# Binding the exposed strand of a plant cytochrome b5 reductase

## The site and the starting design

How does a small protein hold on to a surface that is greasy in the middle and positively charged around the edge? That is the problem posed here by NADH-cytochrome b5 reductase from flowering plants (Mesangiospermae), an enzyme that passes electrons from NADH to cytochrome b5. The sequence used may be one domain of it.

Target sequence: EKGEDAAAKVALNPEKWLEFKLQEKATVSHDSELFRFSFDPSTKLGLDVASCLVTRAPIGQEVEGKRKYVIRPYTPISDPDSKGYFDLLIKVYPEGKMSQHFANLKPGDVLEVKGPIEKLRYSPNMKRQIGMVAGGTGITPMLQVVRAILKNPDDNTQVSLIYANVSPDDILLKKELDRLASSYPNFKVSIGVLLGLLSCHMGDC

Starting binder, a 76-residue minibinder: DDDFEEFTIKTKDFKVLKVSFQREDDGDEFFVAMENDDFLFLASLHSPSKRFPPLVSVDGLDEFFEELLEKLLELQ

The target's strand from Gln129 to Gly135 offers its backbone for pairing. Around it lie the target's basic residues Arg72, Lys97, Lys119, Lys127 and Arg128, and beyond it a nonpolar patch that includes target Leu197 and Leu198. The starting binder pairs its third strand, residues 39 to 46, with the target strand, sets acidic residues near the basic ones, and lays a helix over the nonpolar patch.

Every structure and outcome described here is a computer prediction; nothing was measured in the laboratory.

## The charged rim and the paired strand

Can the rim change shape while keeping some charge? This variant combines p.Glu24Tyr, p.Asp38Glu and p.Leu45Ile. Binder Glu24, on strand 1, forms a salt bridge with target Arg72; Asp38, in a loop, forms one with target Arg128; Leu45, on strand 3, sits against target Ala134.

Result: the trio is predicted to be tolerated, with no clear gain, and the incumbent stays. Tyr24 still lies against Arg72, Glu38 keeps its salt bridge, and Ile45 shifts to target Gly135. Glu38 probably works because it carries the same charge as Asp.

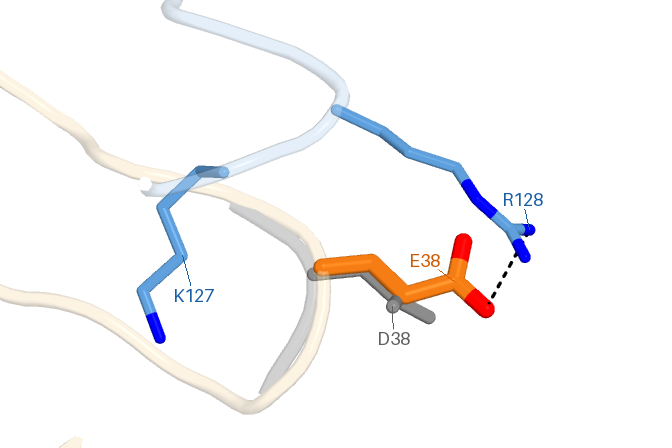
Close-up of p.Asp38Glu beside target Lys127 and Arg128, with the old side chain gray, the new one orange and the target's residues blue. Here and below, any dashes link polar atoms that lie close in one sampled model; the discussion ignores those that don't recur across predictions.

What if the far end of the helix becomes more polar? The substitutions are p.Ser47Asn, p.Leu55Ala and p.Leu75Thr. Ser47 only brushes target Tyr93, loop residue Leu55 grazes target Leu198 and Met202, and helix residue Leu75 rests on target Ser160 and Ser190.

Result: predicted affinity is about level, so the incumbent is unchanged. Ala55 and Thr75 both lose touch with the target, while Asn47 still grazes Tyr93. Since Leu75 sat mainly against polar serines, its nonpolar side chain may have been earning little there.

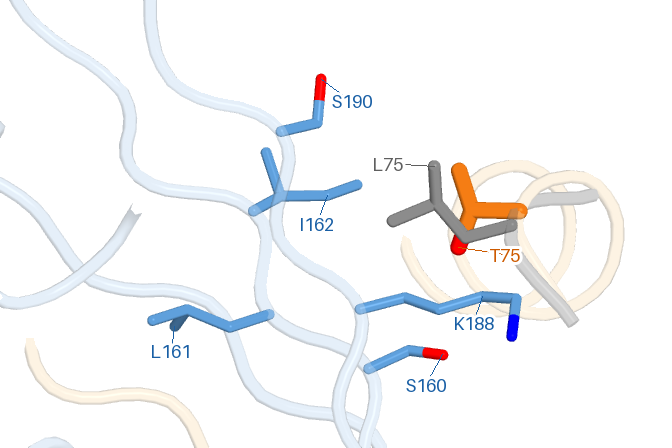
Close-up of p.Leu75Thr near target Ser160, Leu161, Ile162, Lys188 and Ser190.

Does the rim need its acids? Here p.Glu24Asn removes the partner of target Arg72, p.Glu29Ile the partner of target Lys119, and p.Glu35Arg reverses the charge facing target Lys127. Residues 29 and 35 are both on strand 2.

Result: the variant scores about the same as the incumbent, which stays. Asn24 hydrogen-bonds to Arg72, Ile29 touches nothing, and Arg35 lies along Lys127 despite their like charges. Arginine's long side chain may offset some of that repulsion through contact.

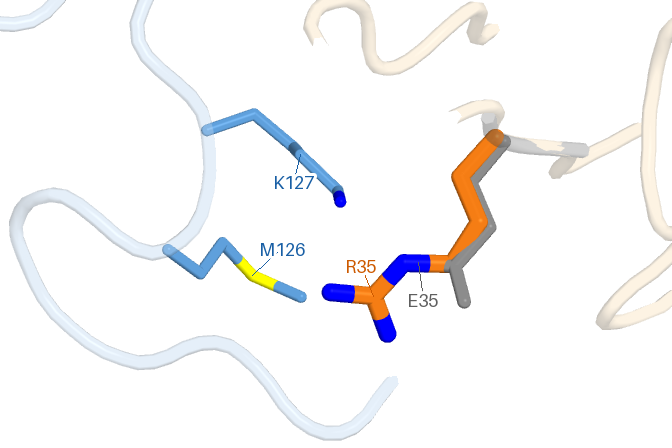
Close-up of p.Glu35Arg near target Met126 and Lys127.

How much does the loop before strand 2 depend on exact length? The variant carries p.Asp26Glu, p.Pro48Val and p.Arg51Lys. Asp26 forms a salt bridge with target Arg72 and hydrogen bonds around target Lys97 to Ser99; Pro48 leans on target Tyr93; loop residue Arg51 meets target Val166.

Result: these changes are predicted to be tolerated, without displacing the incumbent. Glu26 keeps the salt bridge and most of the hydrogen bonds, Val48 makes only slight contact with Tyr93, and Lys51 lets go of Val166. The retained charge at position 26 is a likely reason that little changes.

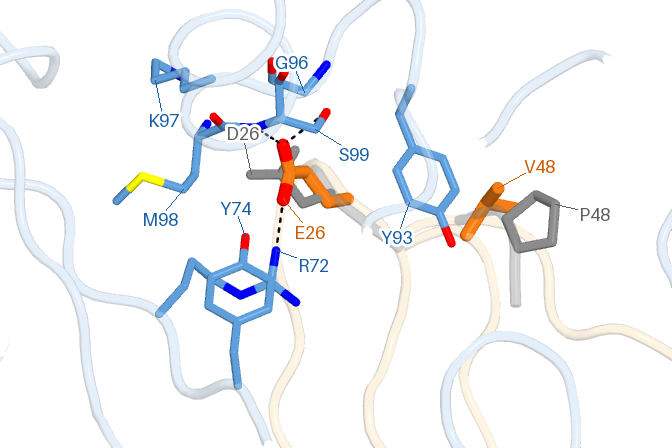
Close-up of p.Asp26Glu and p.Pro48Val near target Arg72, Tyr74, Tyr93, Gly96, Lys97, Met98 and Ser99.

Would an acid suit position 31, close to a lysine? The substitutions are p.Phe31Asp, p.Ala43Val and p.Val56Ile. Phe31, on strand 2, covers target Lys119; Ala43, on strand 3, lightly meets target Val133; Val56, in a loop, is clear of the target.

Result: predicted affinity barely moves, and the incumbent remains. Asp31 makes no contact with Lys119, perhaps because it is much smaller than Phe. Val43 fills in against Val133, and Ile56 remains clear of the target.

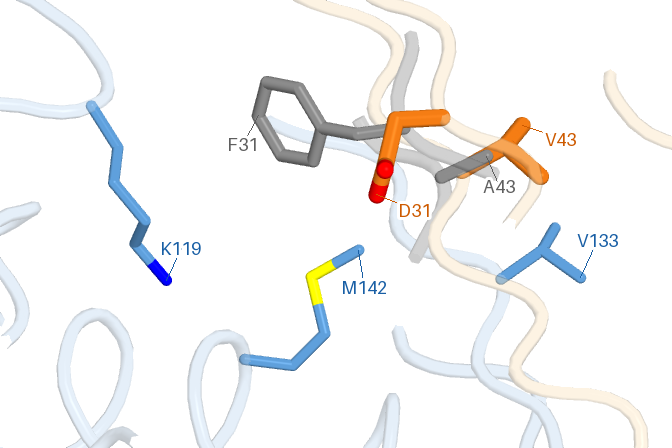
Close-up of p.Ala43Val and p.Phe31Asp near target Lys119, Val133 and Met142.

## The acidic loop and the strand's leading end

Can position 26 give up its charge? This variant pairs p.Asp26Thr with p.Phe39Ile and p.Leu55Met. Asp26 has the salt bridge and hydrogen bonds already described, Phe39 opens strand 3 against target Gln129 and Gly131, and Leu55 makes only slight contact.

Result: the variant is inferior by the score, and the incumbent stays. Thr26 and Ile39 keep only marginal contacts, and Met55 has none. Thr cannot replace the lost negative charge near Arg72, a plausible contributor, but the trial cannot separate it from the change at 39.

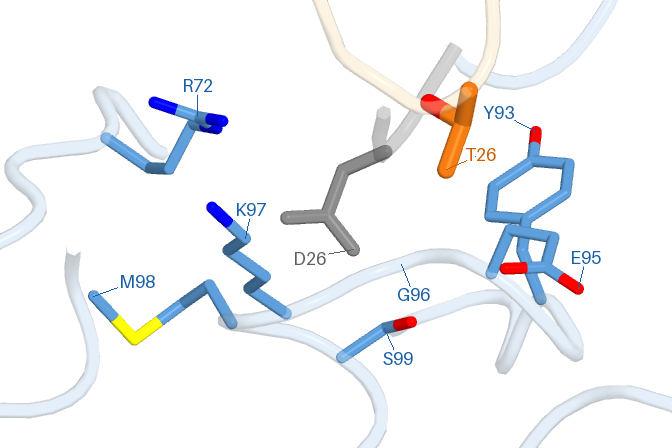
Close-up of p.Asp26Thr near target Arg72, Tyr93, Glu95, Gly96, Lys97, Met98 and Ser99.

Is the neighbouring acid, Asp25, just as exposed to change? The substitutions are p.Asp25Ser, p.Ala33Met and p.Glu67Val. Asp25 forms salt bridges with target Arg72 and Lys97 and a hydrogen bond to the Lys97 backbone; Ala33, on strand 2, grazes target Leu120; helix residue Glu67 lies against target Leu197.

Result: this set is predicted to be tolerated, and the incumbent is retained. Ser25 loses the salt bridges but keeps the hydrogen bond to Lys97, which its polar side chain allows. Met33 covers Leu120, and Val67 moves to target His201.

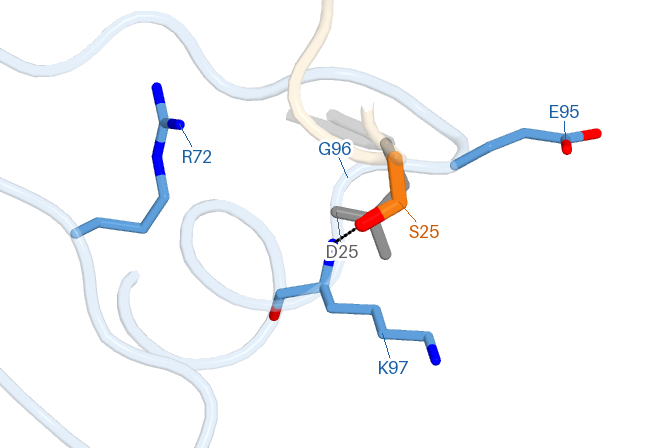
Close-up of p.Asp25Ser near target Arg72, Glu95, Gly96 and Lys97.

What if position 25 turns fully nonpolar? The variant holds p.Asp25Leu, p.Leu40His and p.Gln76Tyr. Asp25 has the contacts just listed, Leu40 on strand 3 covers target Lys127 and Ile130, and Gln76 at the chain's end hydrogen-bonds to target Gln129 and Ser160.

Result: predicted affinity decreases sharply, and the incumbent stays. Tyr76 gains contacts along target Gln158 to Ser160, yet the total is far worse. Leu25 can form neither the salt bridges nor the hydrogen bond that Ser25 kept, and His40 loses Ile130; either may contribute.

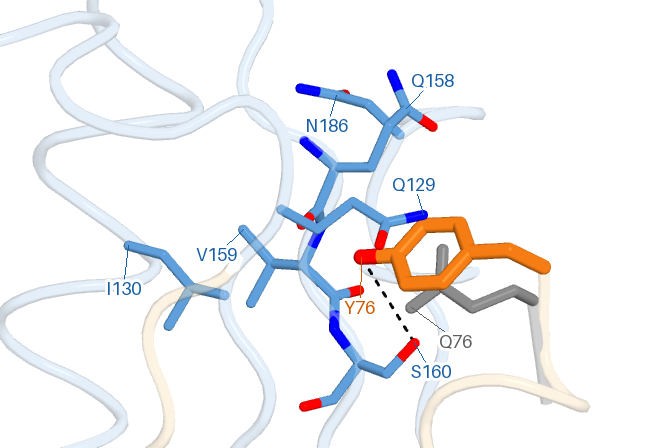
Close-up of p.Gln76Tyr near target Gln129, Ile130, Gln158, Val159, Ser160 and Asn186.

Does Asp38 matter for its charge or for its backbone? Three substitutions come together: p.Asp38Asn, p.Leu55Phe and p.Glu67Lys. Asp38 offers both a salt bridge to target Arg128 and backbone pairing with target Arg128 and Gln129; Leu55 grazes the target, and Glu67 touches Leu197.

Result: there is no clear change by the score, so the incumbent holds. Asn38 loses the salt bridge but keeps the backbone pairing, which may be enough here. Phe55 and Lys67 make no lasting contact.

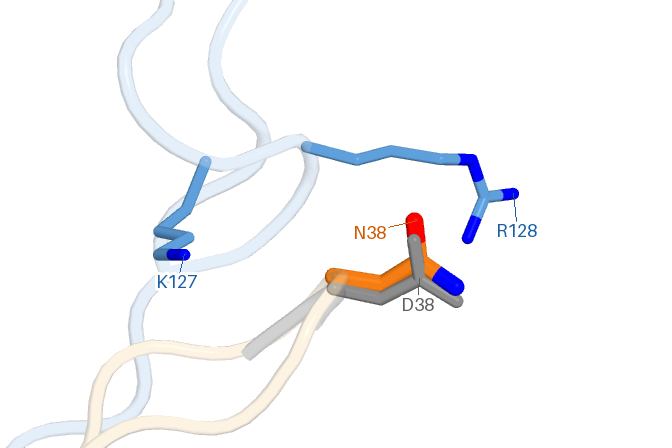
Close-up of p.Asp38Asn near target Lys127 and Arg128.

## The far end of the strand and the helix

What happens when a polar residue facing target Tyr93 becomes aromatic? The variant joins p.Leu45Ile, p.His46Phe and p.Phe64Trp. Leu45 meets target Ala134; His46 hydrogen-bonds to target Tyr93 and Thr137 and lies against Tyr93; helix residue Phe64 sits on target Leu198.

Result: the trio is predicted to be advantageous, and all three substitutions carry forward into a new incumbent. Phe46 gives up the hydrogen bonds but stays against Tyr93, where two aromatic rings are a natural match. Ile45 meets Gly135 and Trp64 only skims Leu198. The gain belongs to the set, though Leu45Ile brought no clear gain in its earlier company.

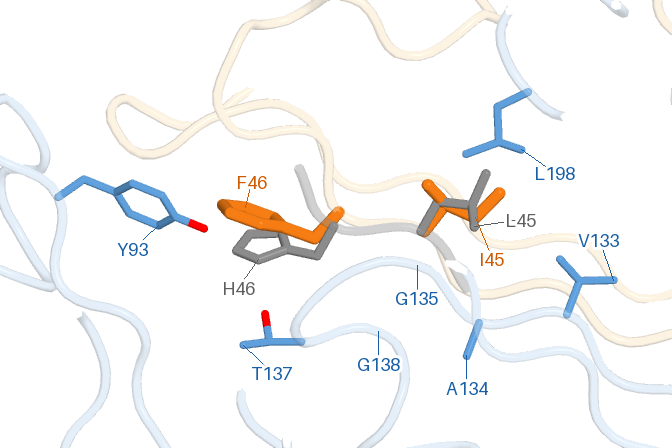
Close-up of p.His46Phe and p.Leu45Ile near target Tyr93, Val133, Ala134, Gly135, Thr137, Gly138 and Leu198.

Can strand 3 gain from more polar side chains? On the new incumbent come p.Glu24Tyr, p.Phe39Tyr and p.Ser44Asp. Glu24 forms its salt bridge with target Arg72, Phe39 covers target Gln129 and Gly131, and Ser44 touches target Gly138 and Met142 and hydrogen-bonds to the Gly138 backbone.

Result: the variant is superior by the score, and its three substitutions join the incumbent. Asp44 forms a salt bridge with target Lys119, a sensible pairing of opposite charges. Tyr39 adds contact with target Ile130, and Tyr24 reaches target Pro73 as well as Arg72. No single change can claim the gain.

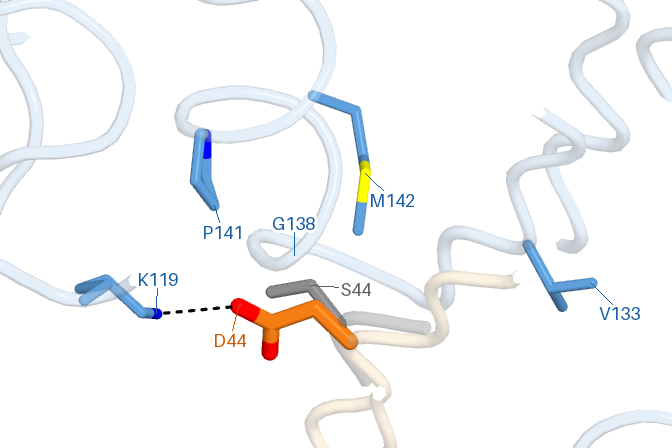
Close-up of p.Ser44Asp near target Lys119, Val133, Gly138, Pro141 and Met142.

Is there room for bulk beside the strand and along the helix? The test is p.Ala43Val, p.Leu55Phe and p.Gly60Ile. In this incumbent Ala43 lightly meets target Val133 and Met142, Leu55 rests on target Cys200, and helix residue Gly60 touches nothing.

Result: predicted affinity decreases, and the incumbent stays. Val43 gains contact with Val133, Phe55 loses Cys200, and Ile60 merely grazes target His201. The contacts do not settle the cause, particularly as Ala43Val was tolerated in other company.

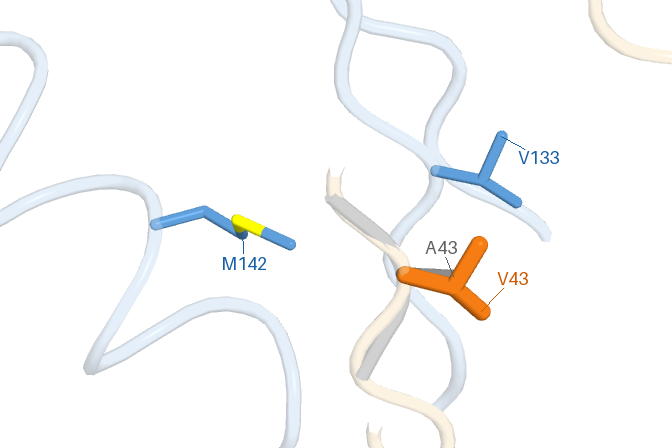
Close-up of p.Ala43Val near target Val133 and Met142.

## The strand's two ends and its centre

Does position 39 need a ring? This variant brings p.Tyr39Leu, p.Pro53Val and p.Lys71Glu. Tyr39 covers target Gln129, Ile130 and Gly131, loop residue Pro53 rests on target Ser199, and helix residue Lys71 lies along target Leu197.

Result: the set is predicted to be damaging, and the incumbent remains. Leu39 reaches only Gln129, Val53 trades Ser199 for a faint touch of target Met202, and Glu71 has only slight contacts. Leucine's smaller side chain may explain the lost contact at 39, but the other changes may also matter.

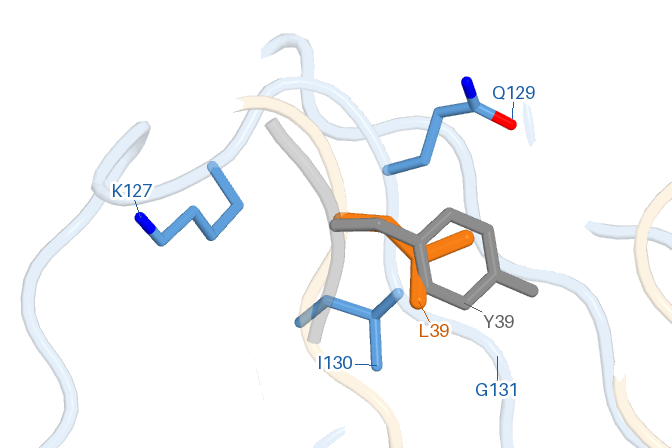
Close-up of p.Tyr39Leu near target Lys127, Gln129, Ile130 and Gly131.

Must the residue facing Tyr93 be aromatic? The substitutions are p.Asp37Glu, p.Phe46Met and p.Leu73Lys. Loop residue Asp37 skims target Lys127, Phe46 lies against Tyr93, and helix residue Leu73 points away from any contact.

Result: the variant is level with the incumbent, which is kept. Met46 swaps Tyr93 for target Thr137 and preserves the backbone pairing with Gly135; its nonpolar character may be what suffices. Glu37 and Lys73 leave their surroundings much as before.

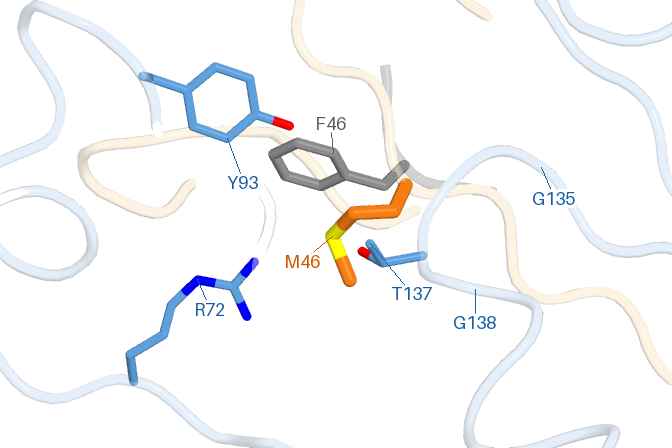
Close-up of p.Phe46Met near target Arg72, Tyr93, Gly135, Thr137 and Gly138.

Does the hydroxyl group belong at position 39 or at 41? The variant carries p.Asn36Thr, p.Tyr39Phe and p.Phe41Tyr. Asn36, on strand 2, bonds through its backbone to target Lys127; Tyr39 has the three contacts above; Phe41 covers target Val133.

Result: this arrangement is inferior by the score, so the incumbent stands. Thr36 and Tyr41 keep their predecessors' contacts, while Phe39 loses Ile130. Tyr41 may be less at ease because its polar hydroxyl comes near nonpolar Val133, though the trial does not isolate it.

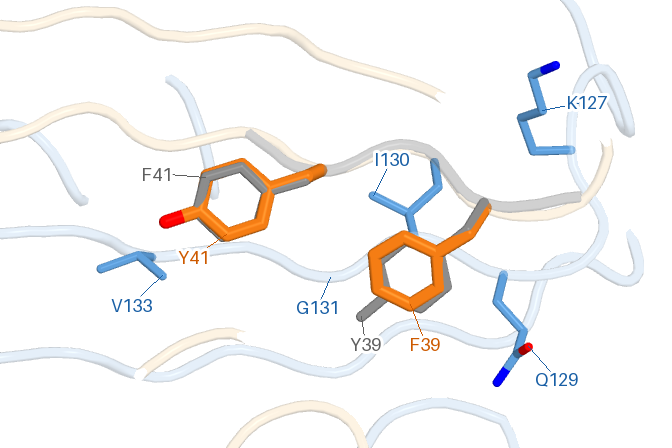
Close-up of p.Tyr39Phe and p.Phe41Tyr near target Lys127, Gln129, Ile130, Gly131 and Val133.

## The complete complex

The overall best is the incumbent carrying Tyr24, Tyr39, Asp44, Ile45, Phe46 and Trp64. It is far superior to the starting design by the score, and its interface is predicted with confidence. Whether it binds in reality is unknown.

Best design: DDDFEEFTIKTKDFKVLKVSFQRYDDGDEFFVAMENDDYLFLADIFSPSKRFPPLVSVDGLDEWFEELLEKLLELQ

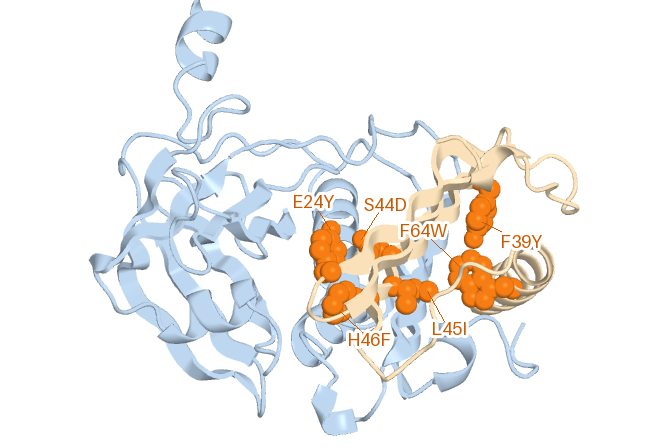
The whole complex, with the target pale blue, the binder pale orange and the side chains that differ from the starting design shown as orange spheres.

## What this target wants from a binder

The predictions favor a binder strand that pairs its backbone with target residues 129 to 135. At binder position 39, they favor tyrosine: Ile, Leu and Phe each appear in a losing variant, though always with other changes. Position 40 is best kept as leucine, since His arrives only in the sharply losing set. Position 46 favors a nonpolar side chain, with Phe and Met scoring alike, and position 44 suits an acid that can reach target Lys119.

In the loop, the predictions favor an acid at position 26, where Glu is tolerated and Thr appears in a losing set. Position 25 should at least stay polar: Ser is tolerated, while Leu belongs to the worst variant. The outer rim is more forgiving, with several changes at 24, 29, 31, 35 and 38 making no clear difference.

On the helix, Leu68 and Leu72 cover nonpolar target residues such as Val133, Leu197 and Ile162, and are sensible to keep, though neither was varied. An acid at 71 and added bulk at 60 are best avoided for now, with the caution that each was tried only in company.